# Side-chain replacements in a minibinder against a YdhG-like domain-containing protein

The target was a YdhG-like domain-containing protein from unclassified Microbacteriaceae.

Target sequence: MAAPFLDAEDYLAHQSTDQANALRTLMDAIGESFPELEVTLAWNVPHFRQGKDYVAGLSAAKDWVSFSPWSKKVMGALRDRLAGYSTTENLIRIGLDHSIDTALFIDLVAARLDEIASDSGL

Starting binder sequence: SMTLKEFQKLMREFLQKVMEFHGLTAAQIKKVRSSKEFESLIDRAPKMTEPEIYRELMKVVAKVLQ

Here is the predicted structure of the unmutated complex.
Amino acid sequence: MAAPFLDAEDYLAHQSTDQANALRTLMDAIGESFPELEVTLAWNVPHFRQGKDYVAGLSAAKDWVSFSPWSKKVMGALRDRLAGYSTTENLIRIGLDHSIDTALFIDLVAARLDEIASDSGL
Amino acid sequence: SMTLKEFQKLMREFLQKVMEFHGLTAAQIKKVRSSKEFESLIDRAPKMTEPEIYRELMKVVAKVLQ
Repeated sequence: MAAPFLDAEDYLAHQSTDQANALRTLMDAIGESFPELEVTLAWNVPHFRQGKDYVAGLSAAKDWVSFSPWSKKVMGALRDRLAGYSTTENLIRIGLDHSIDTALFIDLVAARLDEIASDSGL
Repeated sequence: SMTLKEFQKLMREFLQKVMEFHGLTAAQIKKVRSSKEFESLIDRAPKMTEPEIYRELMKVVAKVLQ
């Protein structure tokens, strides 16, 4: 059983070079586009958060990295752009040698933020 | 306010995503979710913190999938 990581940088430091590079590519792009989002660990993996709301979760597995906008609706809304990825209802799996379309993941985060705003009734 | 059944349903859905984040396959998750150990965790979860639930979930996973 793996010990809890201290923070997102600690999490990345414990991954392989390829896993960490893929996660940094995604997280840097998201952080640059949405600098107001807090980056923390939840469930022992990195998350972008807006207050109490999970905006995006990311993790590394042996042969891929994973991204989730924490919304089946958001996954469905951008389904056509996900056709080239392995997905579950909740997660997108990105092969370690896969070129990363950061614009897609920025758009997934934006859609999730719009969903959160709509659910709050503001 | 949320009923116990509603909380348990949401917790199951949350723990599904957690297991996916940690690389478990659909078959592995199905096996874990059908176990008595997982049901015991769901029963205890309302009185637990997120780090406690995470640690217990990983123990359940290890036991069920060994």

All structures and binding outcomes reported here were computed, not measured.

## 1. P46A

Binder P46 lay in a loop and made no consistent contact with the target. With alanine there, the modelled interaction was essentially unchanged, so the starting sequence remained the working design. A46 also stayed clear of the target.

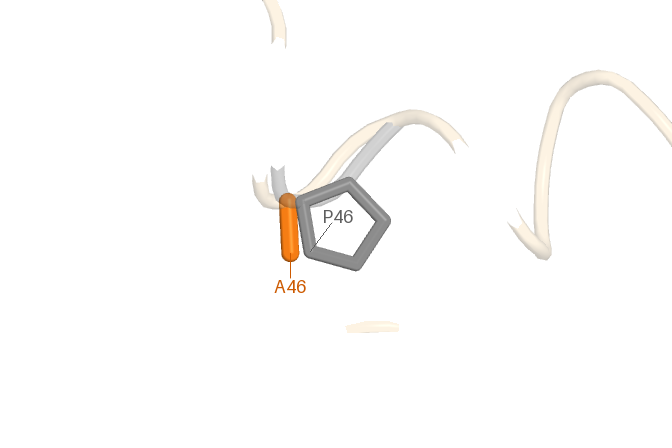
P46A, with no target residue near enough to draw; close-ups show the old side chain in gray, the new one in orange and target residues in blue. In every panel, a dashed line is a polar contact in that particular model; some don't hold up in repeat predictions, and the text doesn't count them.

## 2. L15F+E50L

L15, in binder helix 1, rested against target W43. E50, in helix 4, contacted target A42 and W43 and hydrogen-bonded to the W43 backbone and target Y54. The variant was less likely to bind, by the model, and was dropped. L50 still touched W43 but formed neither bond. Binder F15 and I53 lacked steady contact with W43, while F14 gained it. The missing bonds may explain the decline, although neither replacement was tested alone.

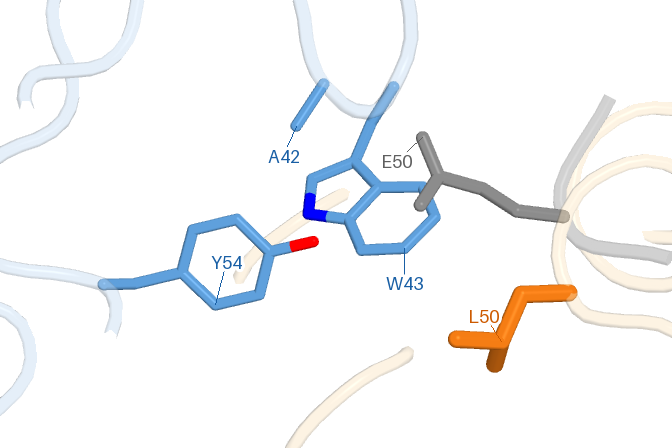
E50L beside target A42, W43 and Y54.

## 3. E50P

This variant replaced only E50, the binder's hydrogen-bond partner for target W43 and Y54. The modelled interaction became far weaker, and the variant was discarded. No reliable bound arrangement emerged. Proline cannot supply glutamate's side-chain bonds and may also have disturbed helix 4.

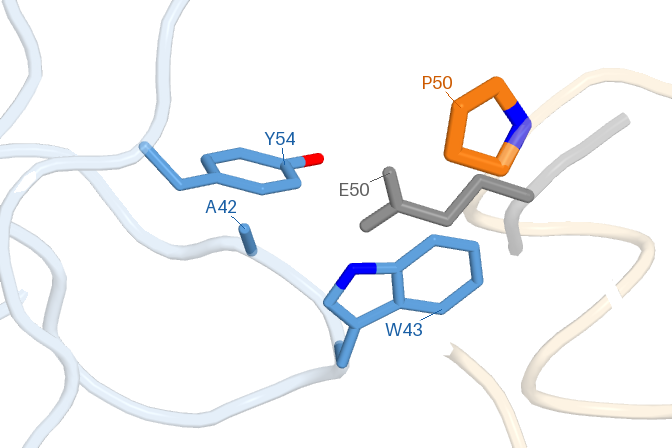
E50P with target A42, W43 and Y54.

## 4. I53E+K59R

In binder helix 4, I53 lay against target W43 and K59 against target M1. The replacements made binding less likely, by the model, and were not kept. E53 only grazed W43, R59 had no stable contact, and binder L15 lost touch with W43. A carboxylate is probably a poor substitute for a hydrophobic side chain beside the tryptophan, though K59R may have contributed.

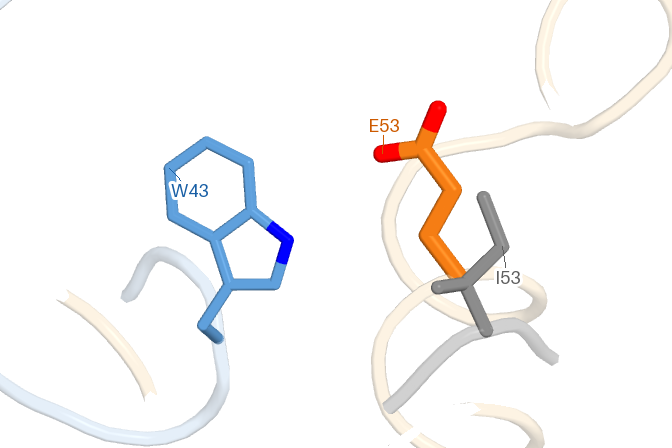
I53E next to target W43.

## 5. E50D+M58P

E50 had bonded to target W43 and Y54, while M58, also in binder helix 4, touched target M1. The modelled interaction weakened, and the working design stayed as it was. D50 barely reached W43 and formed neither bond. P58 still touched M1, which gained binder H22 as a neighbour and lost K59; binder F14 picked up W43. Aspartate keeps the charge but may be too short, and a proline within the helix was another possible cause.

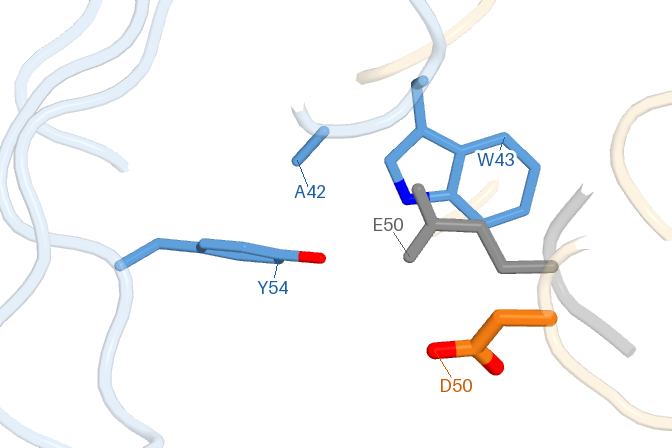
E50D with target A42, W43 and Y54.

## 6. F21I

F21, in binder helix 1, contacted target V45, G57, L58, S59, S68, W70 and L91, and its backbone hydrogen-bonded to S59. Isoleucine left the modelled interaction about the same and was not adopted. I21 kept V45, G57, L91 and the backbone bond. Binder F14 gained contact with target W43 and Y54, while binder E20 lost L91. The broad aromatic ring was apparently dispensable.

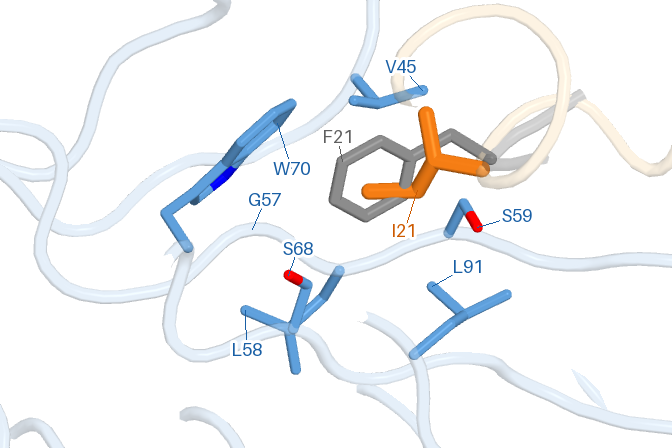
F21I among target V45, G57, L58, S59, S68, W70 and L91.

## 7. E20A

E20, in binder helix 1, hydrogen-bonded to target T88 and N90 and lay against T88 and L91. By the model, the alanine variant was less likely to bind, so E20 stayed. A20 only brushed target L91 and R93, although binder F14 gained target W43 and Y54. Losing the polar link to the T88 and N90 loop was the likely cause.

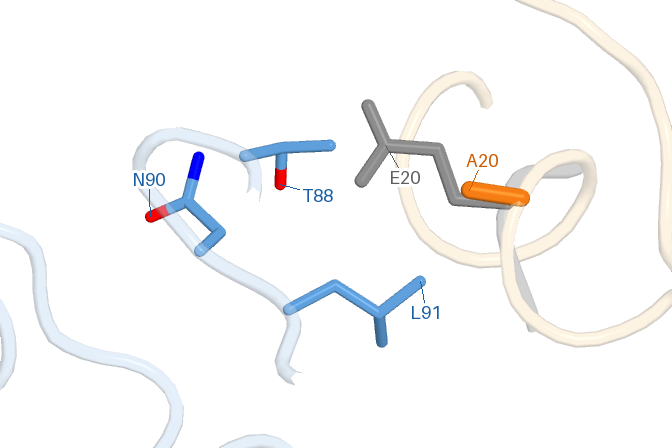
E20A near target T88, N90 and L91.

## 8. K17H

K17, in binder helix 1, rested on target W70 and N90. Histidine strengthened the modelled interaction, and this variant became the working design. H17 touched the same two residues, so the contacts did not explain the gain. A more compact, mostly uncharged side chain may suit the surface beside W70 better than lysine.

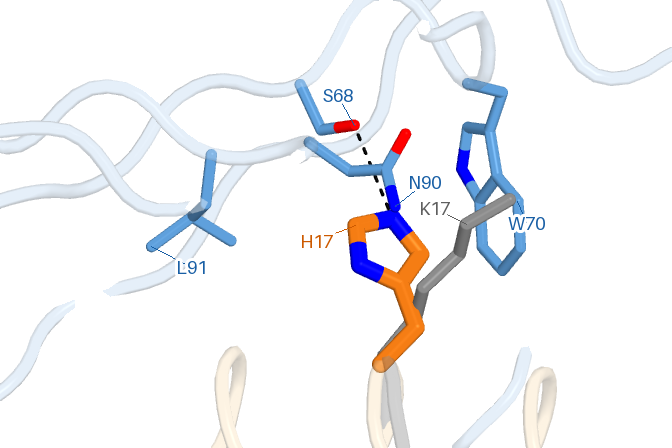
K17H with target S68, W70, N90 and L91.

## 9. Q16H+F21M

In binder helix 1, Q16 had no regular target contact, whereas F21 covered the strand surface around target V45 and S59. The variant was more likely to bind, by the model, and both replacements were carried forward. H16 remained off the interface. M21 touched target V45, H47 and W70 and kept the backbone bond to S59. Flexible methionine may fit this surface better than a rigid ring, but its effect was not separated from that of Q16H.

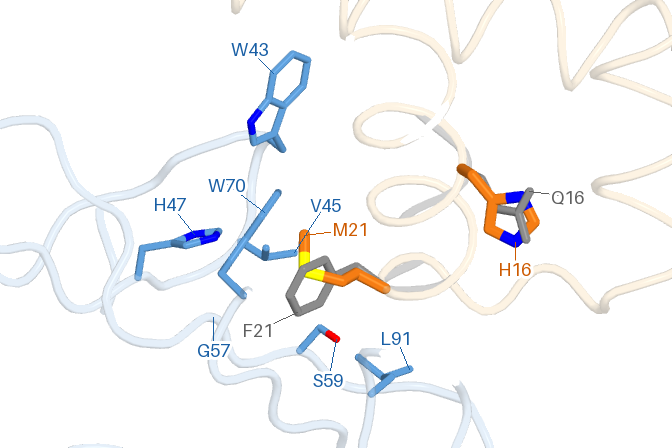
F21M and Q16H, with target residues including V45, H47, S59 and W70.

## 10. F14I

F14, in binder helix 1, touched target W70. With isoleucine, the modelled interaction became much stronger, giving a new working design. I14 contacted both target W43 and W70. F14 had also reached W43 in several earlier variants that brought no gain, so the benefit probably came from how the smaller, branched side chain fitted against the tryptophans.

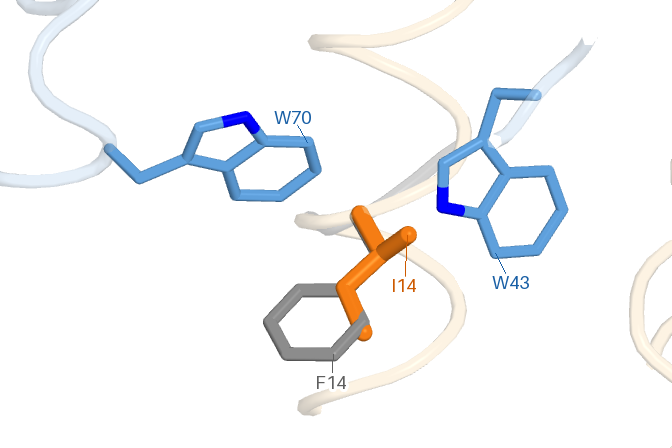
F14I with target W43 and W70.

## 11. V18A+E20I

In binder helix 1, V18 sat against target W43, and E20 now touched and hydrogen-bonded to target T88. The model rated the variant less likely to bind, and it was set aside. A18 still met W43, while I20 contacted target L91 in place of T88. Binder H17 gained a bond to target N90, and binder H22 gained target M1 and V45. Loss of the T88 bond would agree with E20A, though the smaller residue at 18 may also have mattered.

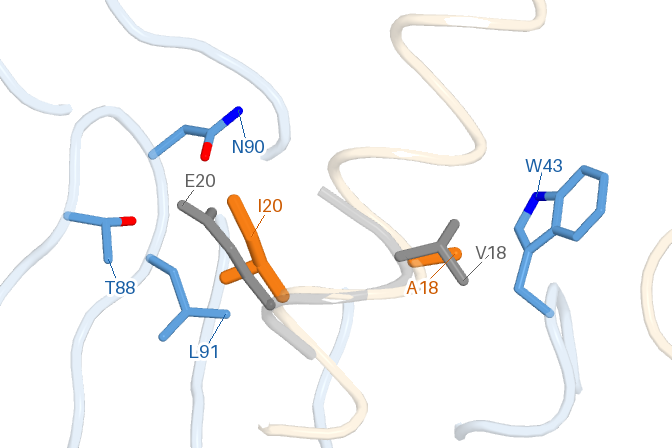
E20I and V18A near target W43, T88, N90 and L91.

## 12. A62Q

A62, in binder helix 4, had no lasting target contact. Glutamine made no appreciable difference to the modelled interaction and was not retained. Q62 likewise found no steady partner, suggesting a position outside the interface.

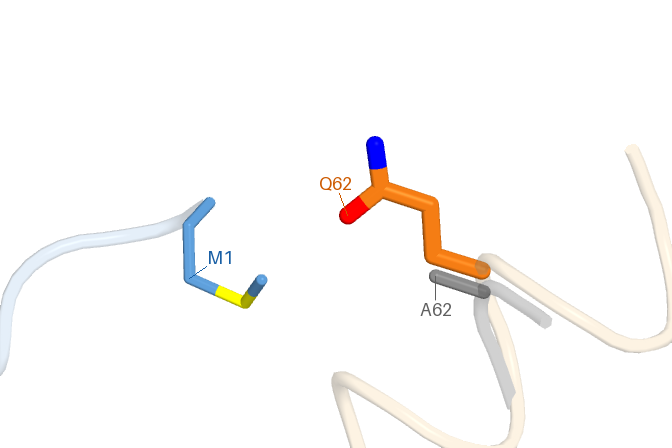
A62Q with target M1.

## 13. V18E+Y54V

Binder V18 contacted target W43. Binder Y54, in helix 4, lay against target W43 and N44 and hydrogen-bonded to N44. Binding became far less likely, by the model, and the variant was rejected. The binder could not be placed with confidence. A charge beside W43, the loss of tyrosine's ring and hydrogen bond, or both could have been responsible.

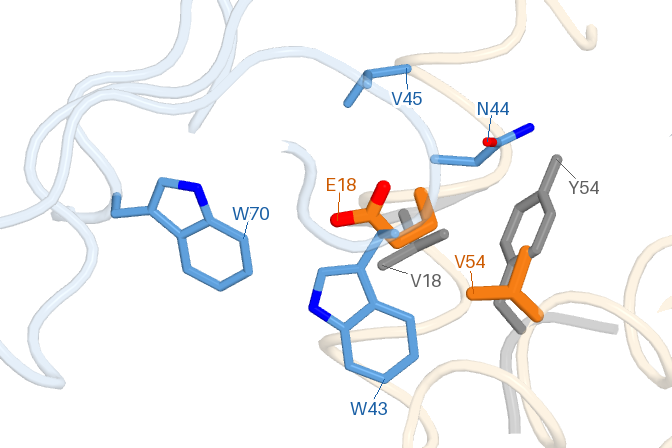
Binder replacements Y54V and V18E with target W43, N44, V45 and W70.

## 14. E13Q

E13, in binder helix 1, made no persistent contact with the target. The modelled interaction held about level with glutamine, and E13 was kept. Q13 had no steady contact either, so the charge here appeared to matter little.

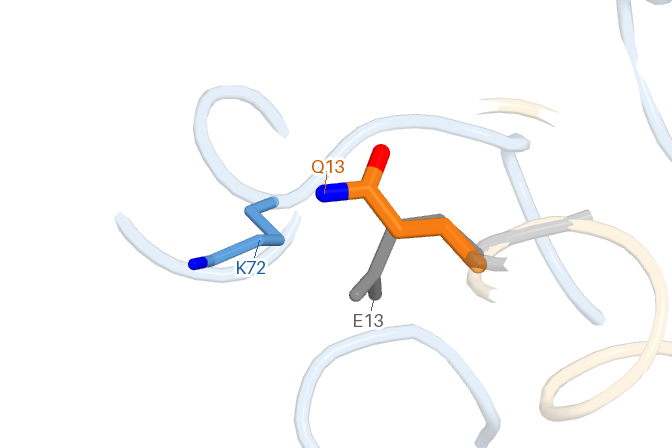
E13Q with target K72.

## 15. E20N+M21S

Binder E20 bonded to target T88, and binder M21 lay against target V45 and H47, with a backbone bond to S59. The modelled interaction was much weaker after the replacements, and neither was kept. N20 touched target L91 without bonding to T88, and S21 retained only the backbone bond. Binder H22 also lost its bond to the target W43 backbone. Asparagine was probably too short and serine too small and polar, but their separate effects were unknown.

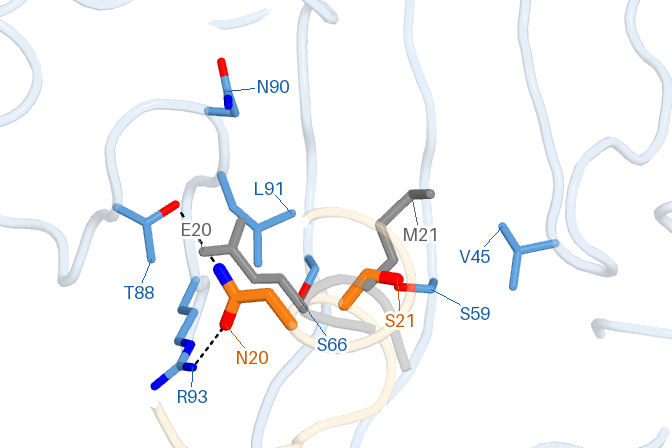
M21S and E20N, with target residues including V45, S59, T88 and L91.

## 16. H17V

In the working design, binder H17 now hydrogen-bonded to target S68 and contacted W70, N90 and L91. The valine variant was about equally likely to bind, by the model, so H17 stayed. V17 kept only W70 and N90, while binder E20 gained a bond to N90. The S68 bond therefore seemed nonessential, consistent with compactness mattering more at this position.

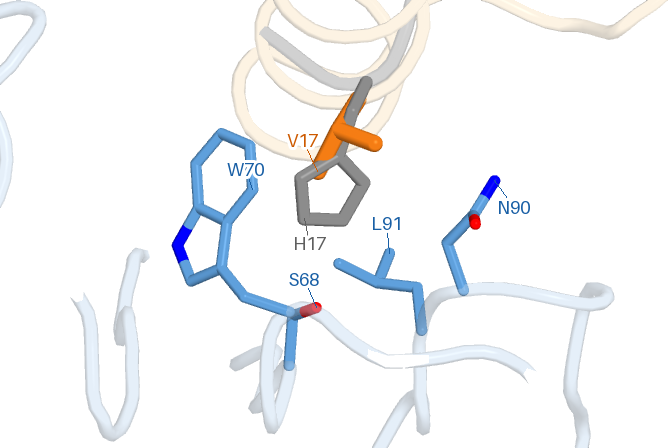
H17V with target S68, W70, N90 and L91.

## Final design

The best design was variant 10, carrying F14I+Q16H+K17H+F21M. By the model, it was far more likely to bind than the starting design, and its interface was predicted with confidence.

Final binder sequence: SMTLKEFQKLMREILHHVMEMHGLTAAQIKKVRSSKEFESLIDRAPKMTEPEIYRELMKVVAKVLQ

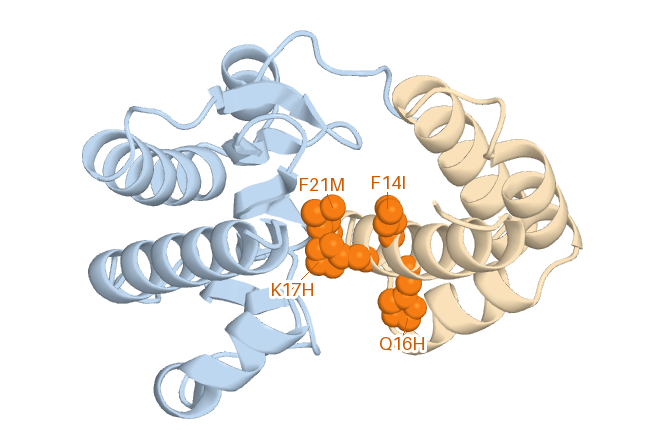
The final complex, with the target in pale blue, the binder in pale orange and side chains that differ from the start as orange spheres.

## What the target wants from a binder

The predictions favored hydrophobic cover for target W43, supplied by binder I14, L15, V18, I53 and Y54. Isoleucine at 14, which also met target W70, gave the largest gain. At binder position 17, compact histidine or valine suited W70 and N90. Position 21 appeared to need a sizeable hydrophobic side chain against target V45: phenylalanine and isoleucine were comparable, and methionine belonged to an improved pair.

The predictions also favored keeping two binder glutamates, E20 for target T88 and E50 for the target W43 backbone and target Y54. Every variant that replaced either had a weaker modelled interaction. Further hydrogen bonds joined binder H22 to the target W43 backbone, binder Y54 to target N44, and the binder M21 backbone to target S59. Binder positions 13, 46 and 62 tolerated the replacements tried.

The modelled results argued against shortening either glutamate or putting proline at 50. On the less certain evidence of paired replacements, they also disfavored proline at 58, acidic residues at 18 or 53, and small side chains at binder positions 21 and 54.